Scientist: The target is a YchJ family metal-binding protein from an unclassified Thiomicrorhabdus, possibly just one domain: MIDEQECDCGSGKSFTECCGPILAGKKVAESAEALMRSRYCAFKRKNESYLLASWANETRPESIEFTPDLEWVKLQINGRKMGRKKDSEGWVTFVAHYRMGQSGLTGYLHEKSYFRKEADGLWRYVDGEVKSS

The starting nanobody is: EVQLQASGGGLVQAGGSLRLSCAASGSLSSDSPVAWYRQSPGKERELVAKSEYDKTYYADSVKGRFTISNDAAKNTVDLQMNSLKPEDTAVYYCNAVVLLNSRGWQSLKLVWGQGTQVTVSS

Numbering each chain sequentially, how does it sit?

Colleague: Every structure and binding outcome here is predicted, not measured. Binder P33, A35, K50 and V97 gather around target L105, while E52 hydrogen-bonds to target T106. In CDR3, L99 lies along target V130, K131 and S132, and L108 rests against target W72 and Y98. Binder W105 meets a largely aromatic patch including target Y40, F43 and F94.

Scientist: What's your verdict on D31E+L99F: a help, a hindrance, or neither?

Colleague: A predicted hindrance. In CDR1, E31 adds target Y108 to its contact with S133. F99 keeps target V130 but trades K131 and S132 for L109, and binder Q106 loses its backbone hydrogen bond to target T67. The ring may fit less comfortably than leucine, though either mutation could be responsible.

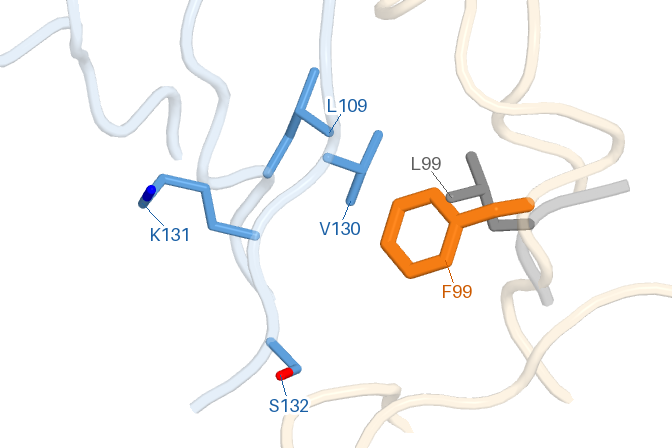
L99F beside target L109, V130, K131 and S132, with the old side chain gray, the new one orange and target residues blue. Here and below, any dashes link polar atoms that lie close in one sampled model; a bond that most other predictions lack is treated as absent in the text.

Scientist: Would S51I+L99P be a stronger or weaker candidate?

Colleague: Weaker, the predictions suggest. Position 51 in CDR2 only grazes target L105 as serine and has no lasting contact as isoleucine. P99 gives up leucine's contacts, and hydrogen bonds from CDR3 to target E111 and T67 disappear. Proline plausibly removes useful reach while constraining the loop.

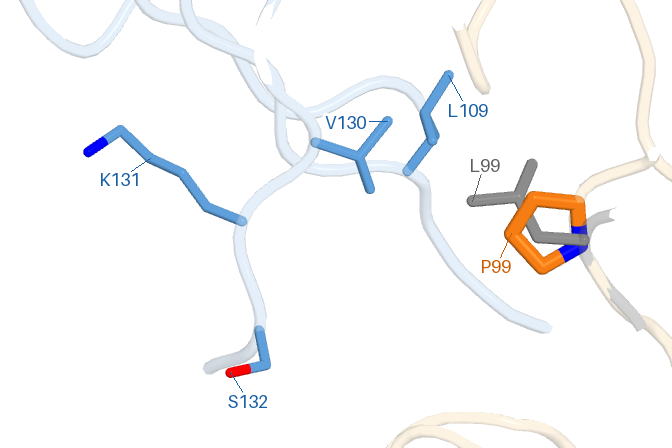
L99P with target L109, V130, K131 and S132.

Scientist: Suppose E52D+L110K were present. Would it be a poorer binder?

Colleague: Yes, it's predicted to be poorer. D52 preserves the hydrogen bonds to target T106. In CDR3, K110 keeps target M100, leaves S103 and forms a salt bridge with D69. That doesn't translate into a gain, perhaps because leucine is a better neighbor for methionine.

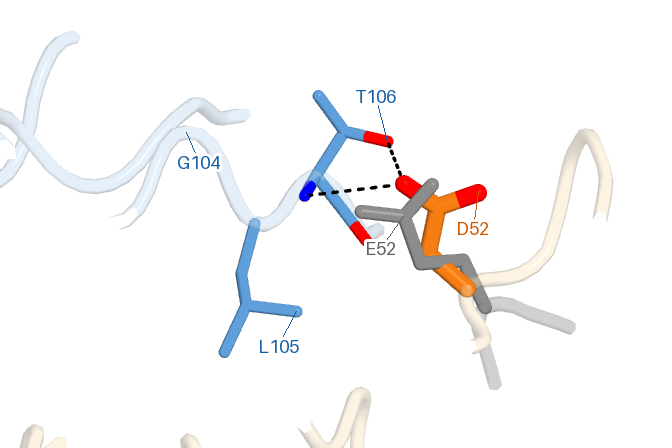
E52D with target G104, L105 and T106.

Scientist: Is S102A+L108I an improvement or a regression over the parent?

Colleague: Neither; it's modelled on par, so the parent stays. Position 102 in CDR3 skims target G128 and V130 either way. I108 retains the backbone hydrogen bond to target T67 and the contacts with W72 and Y98, adding L70. Another branched hydrocarbon seems acceptable here.

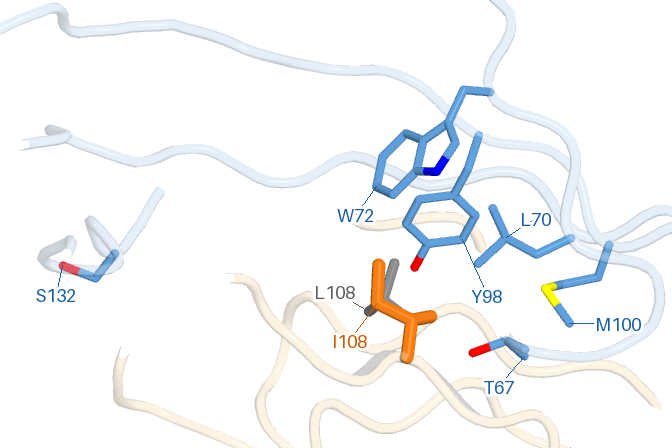
L108I with target T67, L70, W72, Y98, M100 and S132.

Scientist: Assume D31S+W105V were introduced. Is binding predicted to drop?

Colleague: No, it's predicted to rise, and this mutant becomes the parent. S31 leaves target S133 and just brushes Y108. Replacing W105 gives up the aromatic patch and a hydrogen bond to target E111, with V105 settling against W55 and P61. The binder shifts, bringing P33 to target Y98 and L99 to L109. Tryptophan's bulk may have favored a poorer seating, but neither mutation is isolated.

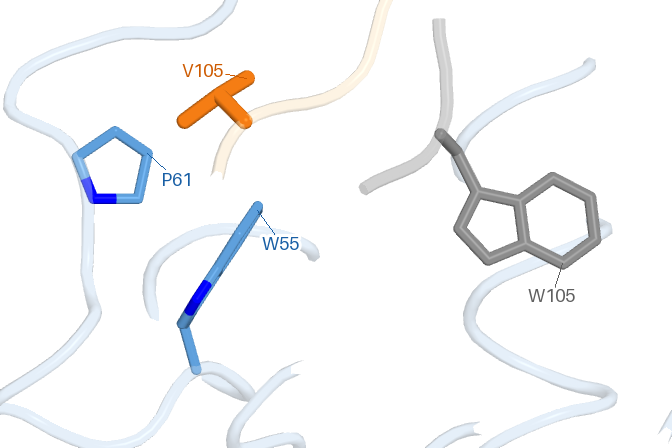
W105V near target W55 and P61, with the old binder laid onto the new pose.

Scientist: Does E52V+L108E help, hinder, or neither?

Colleague: It's predicted to hinder badly. No reliable binding arrangement emerges, so I can only reason from the parent. Valine cannot make E52's side-chain hydrogen bonds to target T106, and E108 would bring a charge among target L70, W72 and Y98. Either could be costly.

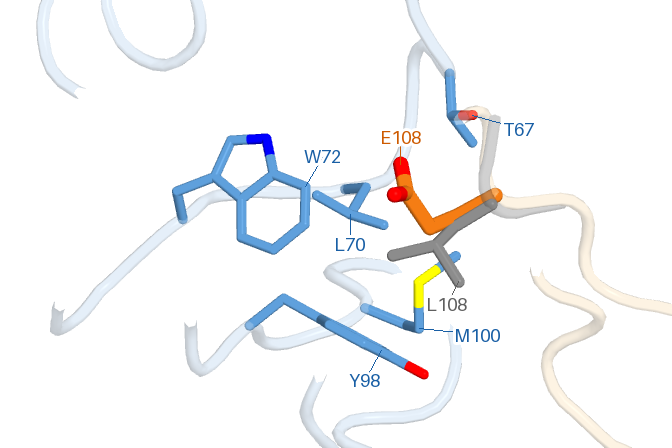
L108E with target T67, L70, W72, Y98 and M100.

Scientist: Would E52D+Y53D be stronger or weaker?

Colleague: Weaker, as modelled. D52 keeps its bonds to target T106. Its CDR2 neighbor D53 gains a backbone hydrogen bond to T106 but loses tyrosine's contact with target Y108. The pose moves, separating binder L99 from target L109 and V105 from P61. Crowding negative charges beside binder D54 may be unfavorable.

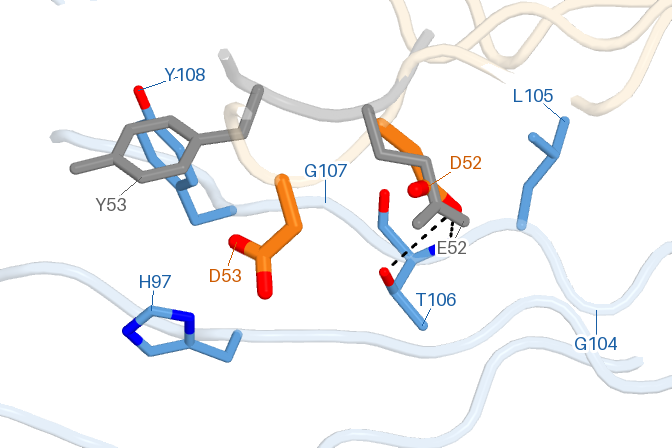
E52D+Y53D with target H97 and G104 through Y108.

Scientist: With S31D+Y53S+S107V, would binding be poorer?

Colleague: No, it's predicted to be better, and all three mutations carry forward. The restored D31 returns to target S133. S53 still touches target Y108 and adds S133, so that position needn't be aromatic. V107 in CDR3 lightly meets target E65 and T67, where serine had no stable contact. Framework Y37 also gains a hydrogen bond to target S103. The credit can't be divided.

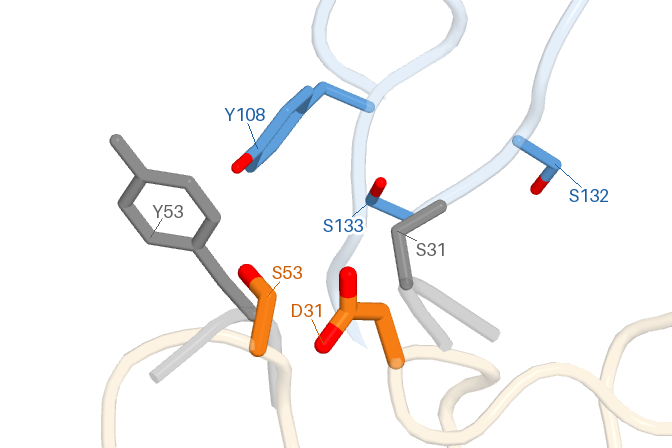
Y53S+S31D with target Y108, S132 and S133.

Scientist: Is S32N+E52D an improvement or a regression?

Colleague: A predicted improvement, making this the parent. Position 32 in CDR1 has no persistent target contact before or after. D52 keeps the bonds to target T106 and adds contact with L105, while binder S53 gains hydrogen bonds to T106. The shorter acid may let CDR2 nestle closer. Since E52D also appears in two weaker mutants, its value may depend on its company.

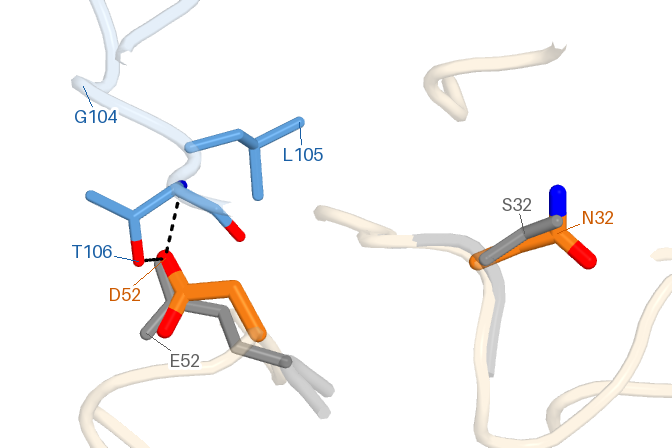
E52D+S32N with target G104, L105 and T106.

Scientist: Assume L100E+R103G+Q106N. Is binding predicted to drop?

Colleague: No, it's predicted to stay level, and the parent stands. In CDR3, position 100 stays off the target, G103 skims target P61 much as arginine does, and N106 keeps glutamine's contact with V130. These positions look fairly forgiving.

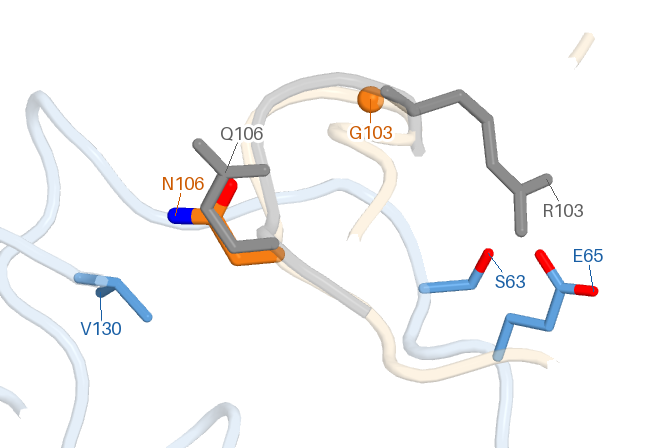
Q106N+R103G with target S63, E65 and V130.

Scientist: What's the verdict on D31L+A35D?

Colleague: A large predicted hindrance, with no dependable placement of the binder. In the parent, D31 touches target S133 and A35 touches L105. Leucine makes the former contact greasy, while aspartate puts a charge beside a hydrophobic side chain. I suspect the latter more, but can't separate them.

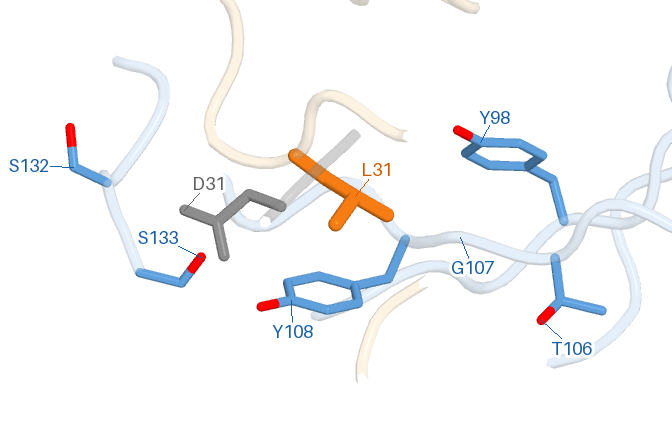
D31L with target Y98, T106, G107, Y108, S132 and S133.

Scientist: Would D52E+L108M be stronger or weaker?

Colleague: Much weaker, by prediction. Both residues keep their contacts: E52 with target L105 and T106, and M108 with T67, L70, W72, Y98 and L109. However, binder Y37 and K50 lose hydrogen bonds to target S103, and S53 loses its backbone pairing with T106. Longer side chains may disturb the neighboring fit, so even conservative mutations can be costly together.

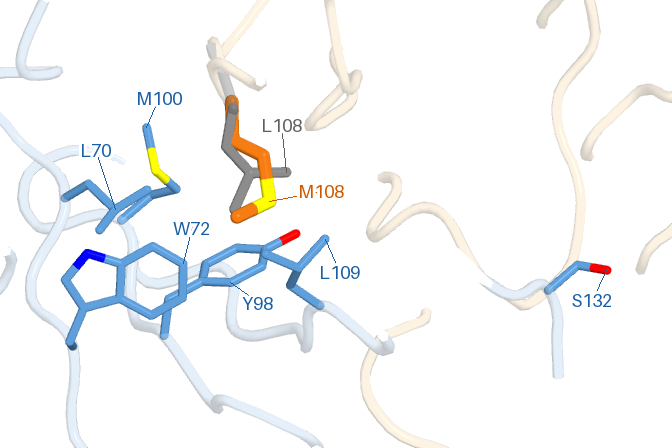
L108M with target L70, W72, Y98, M100, L109 and S132.

Scientist: Suppose D31G+L110W were present. A poorer binder?

Colleague: Yes, the model expects so. G31 loses target S133 and only grazes T106 through Y108. W110 adds target L105 to M100, but the pose shifts. Binder A35 leaves L105, and Y37 and K50 lose their bonds to target S103. The large ring may wedge that region apart, or glycine may loosen CDR1.

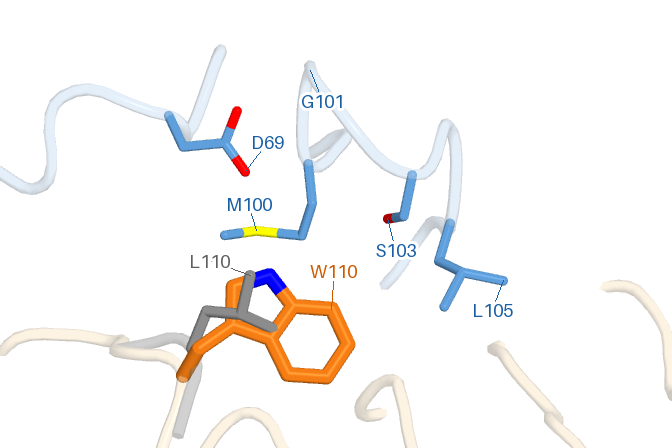
L110W with target D69, M100, G101, S103 and L105.

Scientist: Is P33F+L108S an improvement or a regression?

Colleague: A severe predicted regression, leaving no trustworthy pose. Phenylalanine would need much more room than P33 takes beside target L105. Serine would leave the hydrophobic site at target L70, W72, Y98 and L109 largely unfilled. Either might undo the fit.

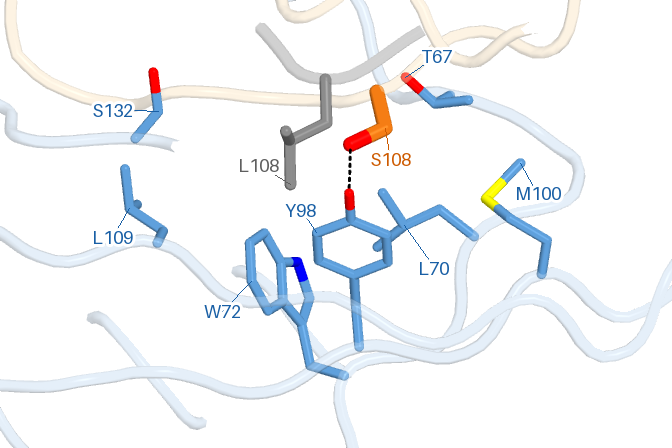
L108S with target T67, L70, W72, Y98, M100, L109 and S132.

Scientist: Assume N32D+Q106V. Does predicted binding drop?

Colleague: Yes, it's predicted to drop. D32 comes within glancing reach of target S132, where asparagine has no regular partner, and V106 keeps the contact with target V130. The contacts don't explain the loss.

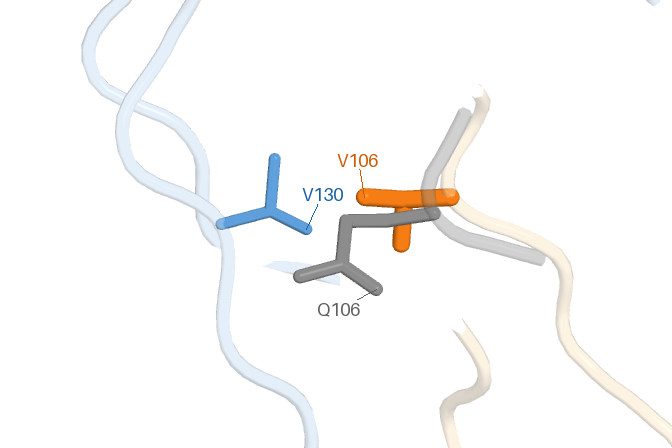
Q106V with target V130.

Scientist: Is D54E+S102E a help, a hindrance, or neither?

Colleague: Neither, according to the predictions, so it isn't kept. In CDR2, E54 still touches target T106 but loses aspartate's hydrogen bonds. E102 replaces serine's hydrogen bond to target E65 with a nearby like charge. Both look unfavorable, so the level outcome suggests those bonds are dispensable.

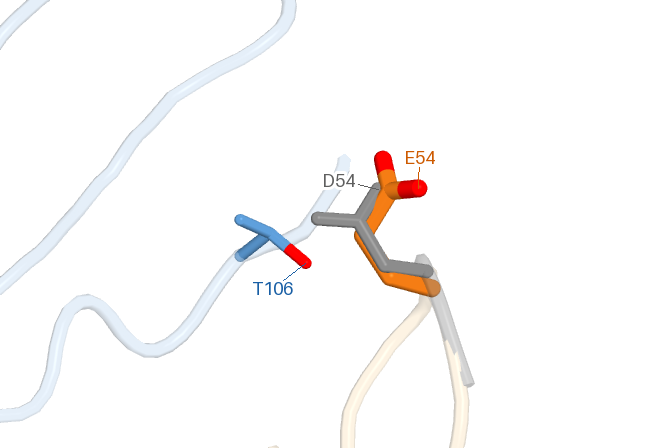
D54E with target T106.

Scientist: Would D31Q+K50H be stronger or weaker?

Colleague: Far weaker, as computed. Q31 keeps target S133. In CDR2, H50 still touches target L105 but loses lysine's hydrogen bonds to the backbone of S103 and G104. Binder Y37's bond to S103 goes too. Histidine probably lacks the reach to hold that loop, though a contribution from D31Q remains possible.

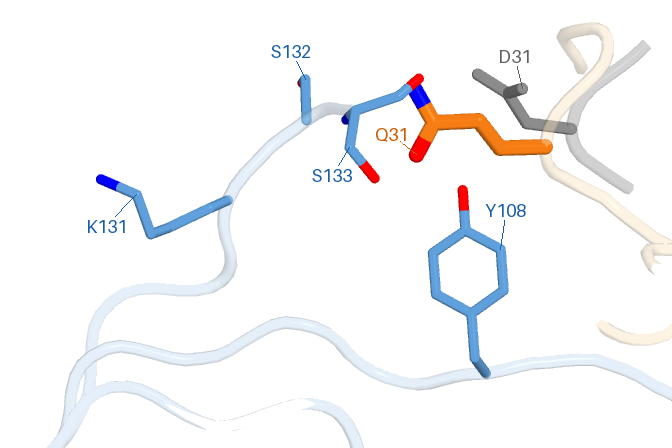
D31Q with target Y108, K131, S132 and S133.

Scientist: Which design comes out best overall?

Colleague: The one carrying S32N+E52D+Y53S+W105V+S107V. It has a confidently modelled interface and is predicted to bind far better than the start.

Its sequence is: EVQLQASGGGLVQAGGSLRLSCAASGSLSSDNPVAWYRQSPGKERELVAKSDSDKTYYADSVKGRFTISNDAAKNTVDLQMNSLKPEDTAVYYCNAVVLLNSRGVQVLKLVWGQGTQVTVSS

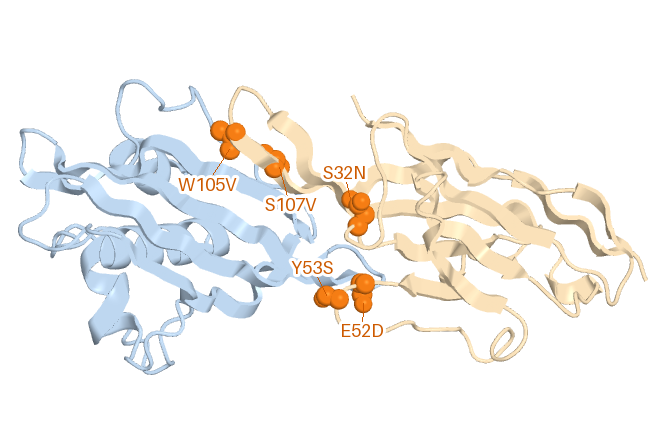
The whole final complex, with the target pale blue, the binder pale orange and side chains that differ from the start as orange spheres.

Scientist: So what does this target want from a binder?

Colleague: The predictions favor a close fit along target S103 through Y108, although the evidence comes from combined mutations. Binder Y37 and the long K50 hydrogen-bond to the S103 loop, compact P33 and A35 join V97 around target L105, and short, polar D52 and S53 engage T106.

In CDR3, they favor a branched hydrophobic residue at 108, leucine or possibly isoleucine, against target L70, W72 and Y98. They also favor leucine at 99 beside target V130, leucine at 110 beside M100, and a modest valine at 105 against W55 and P61. Binder positions 54, 100, 102 and 103 appear more tolerant.

The predictions argue against charge at 35, 108 or 110, large rings at 33, 99 or 110, proline at 99, serine or methionine at 108, and losing the hydrogen-bonding reach of K50 or the acid at 52. Added contacts count for little when the fit around target S103 and T106 suffers.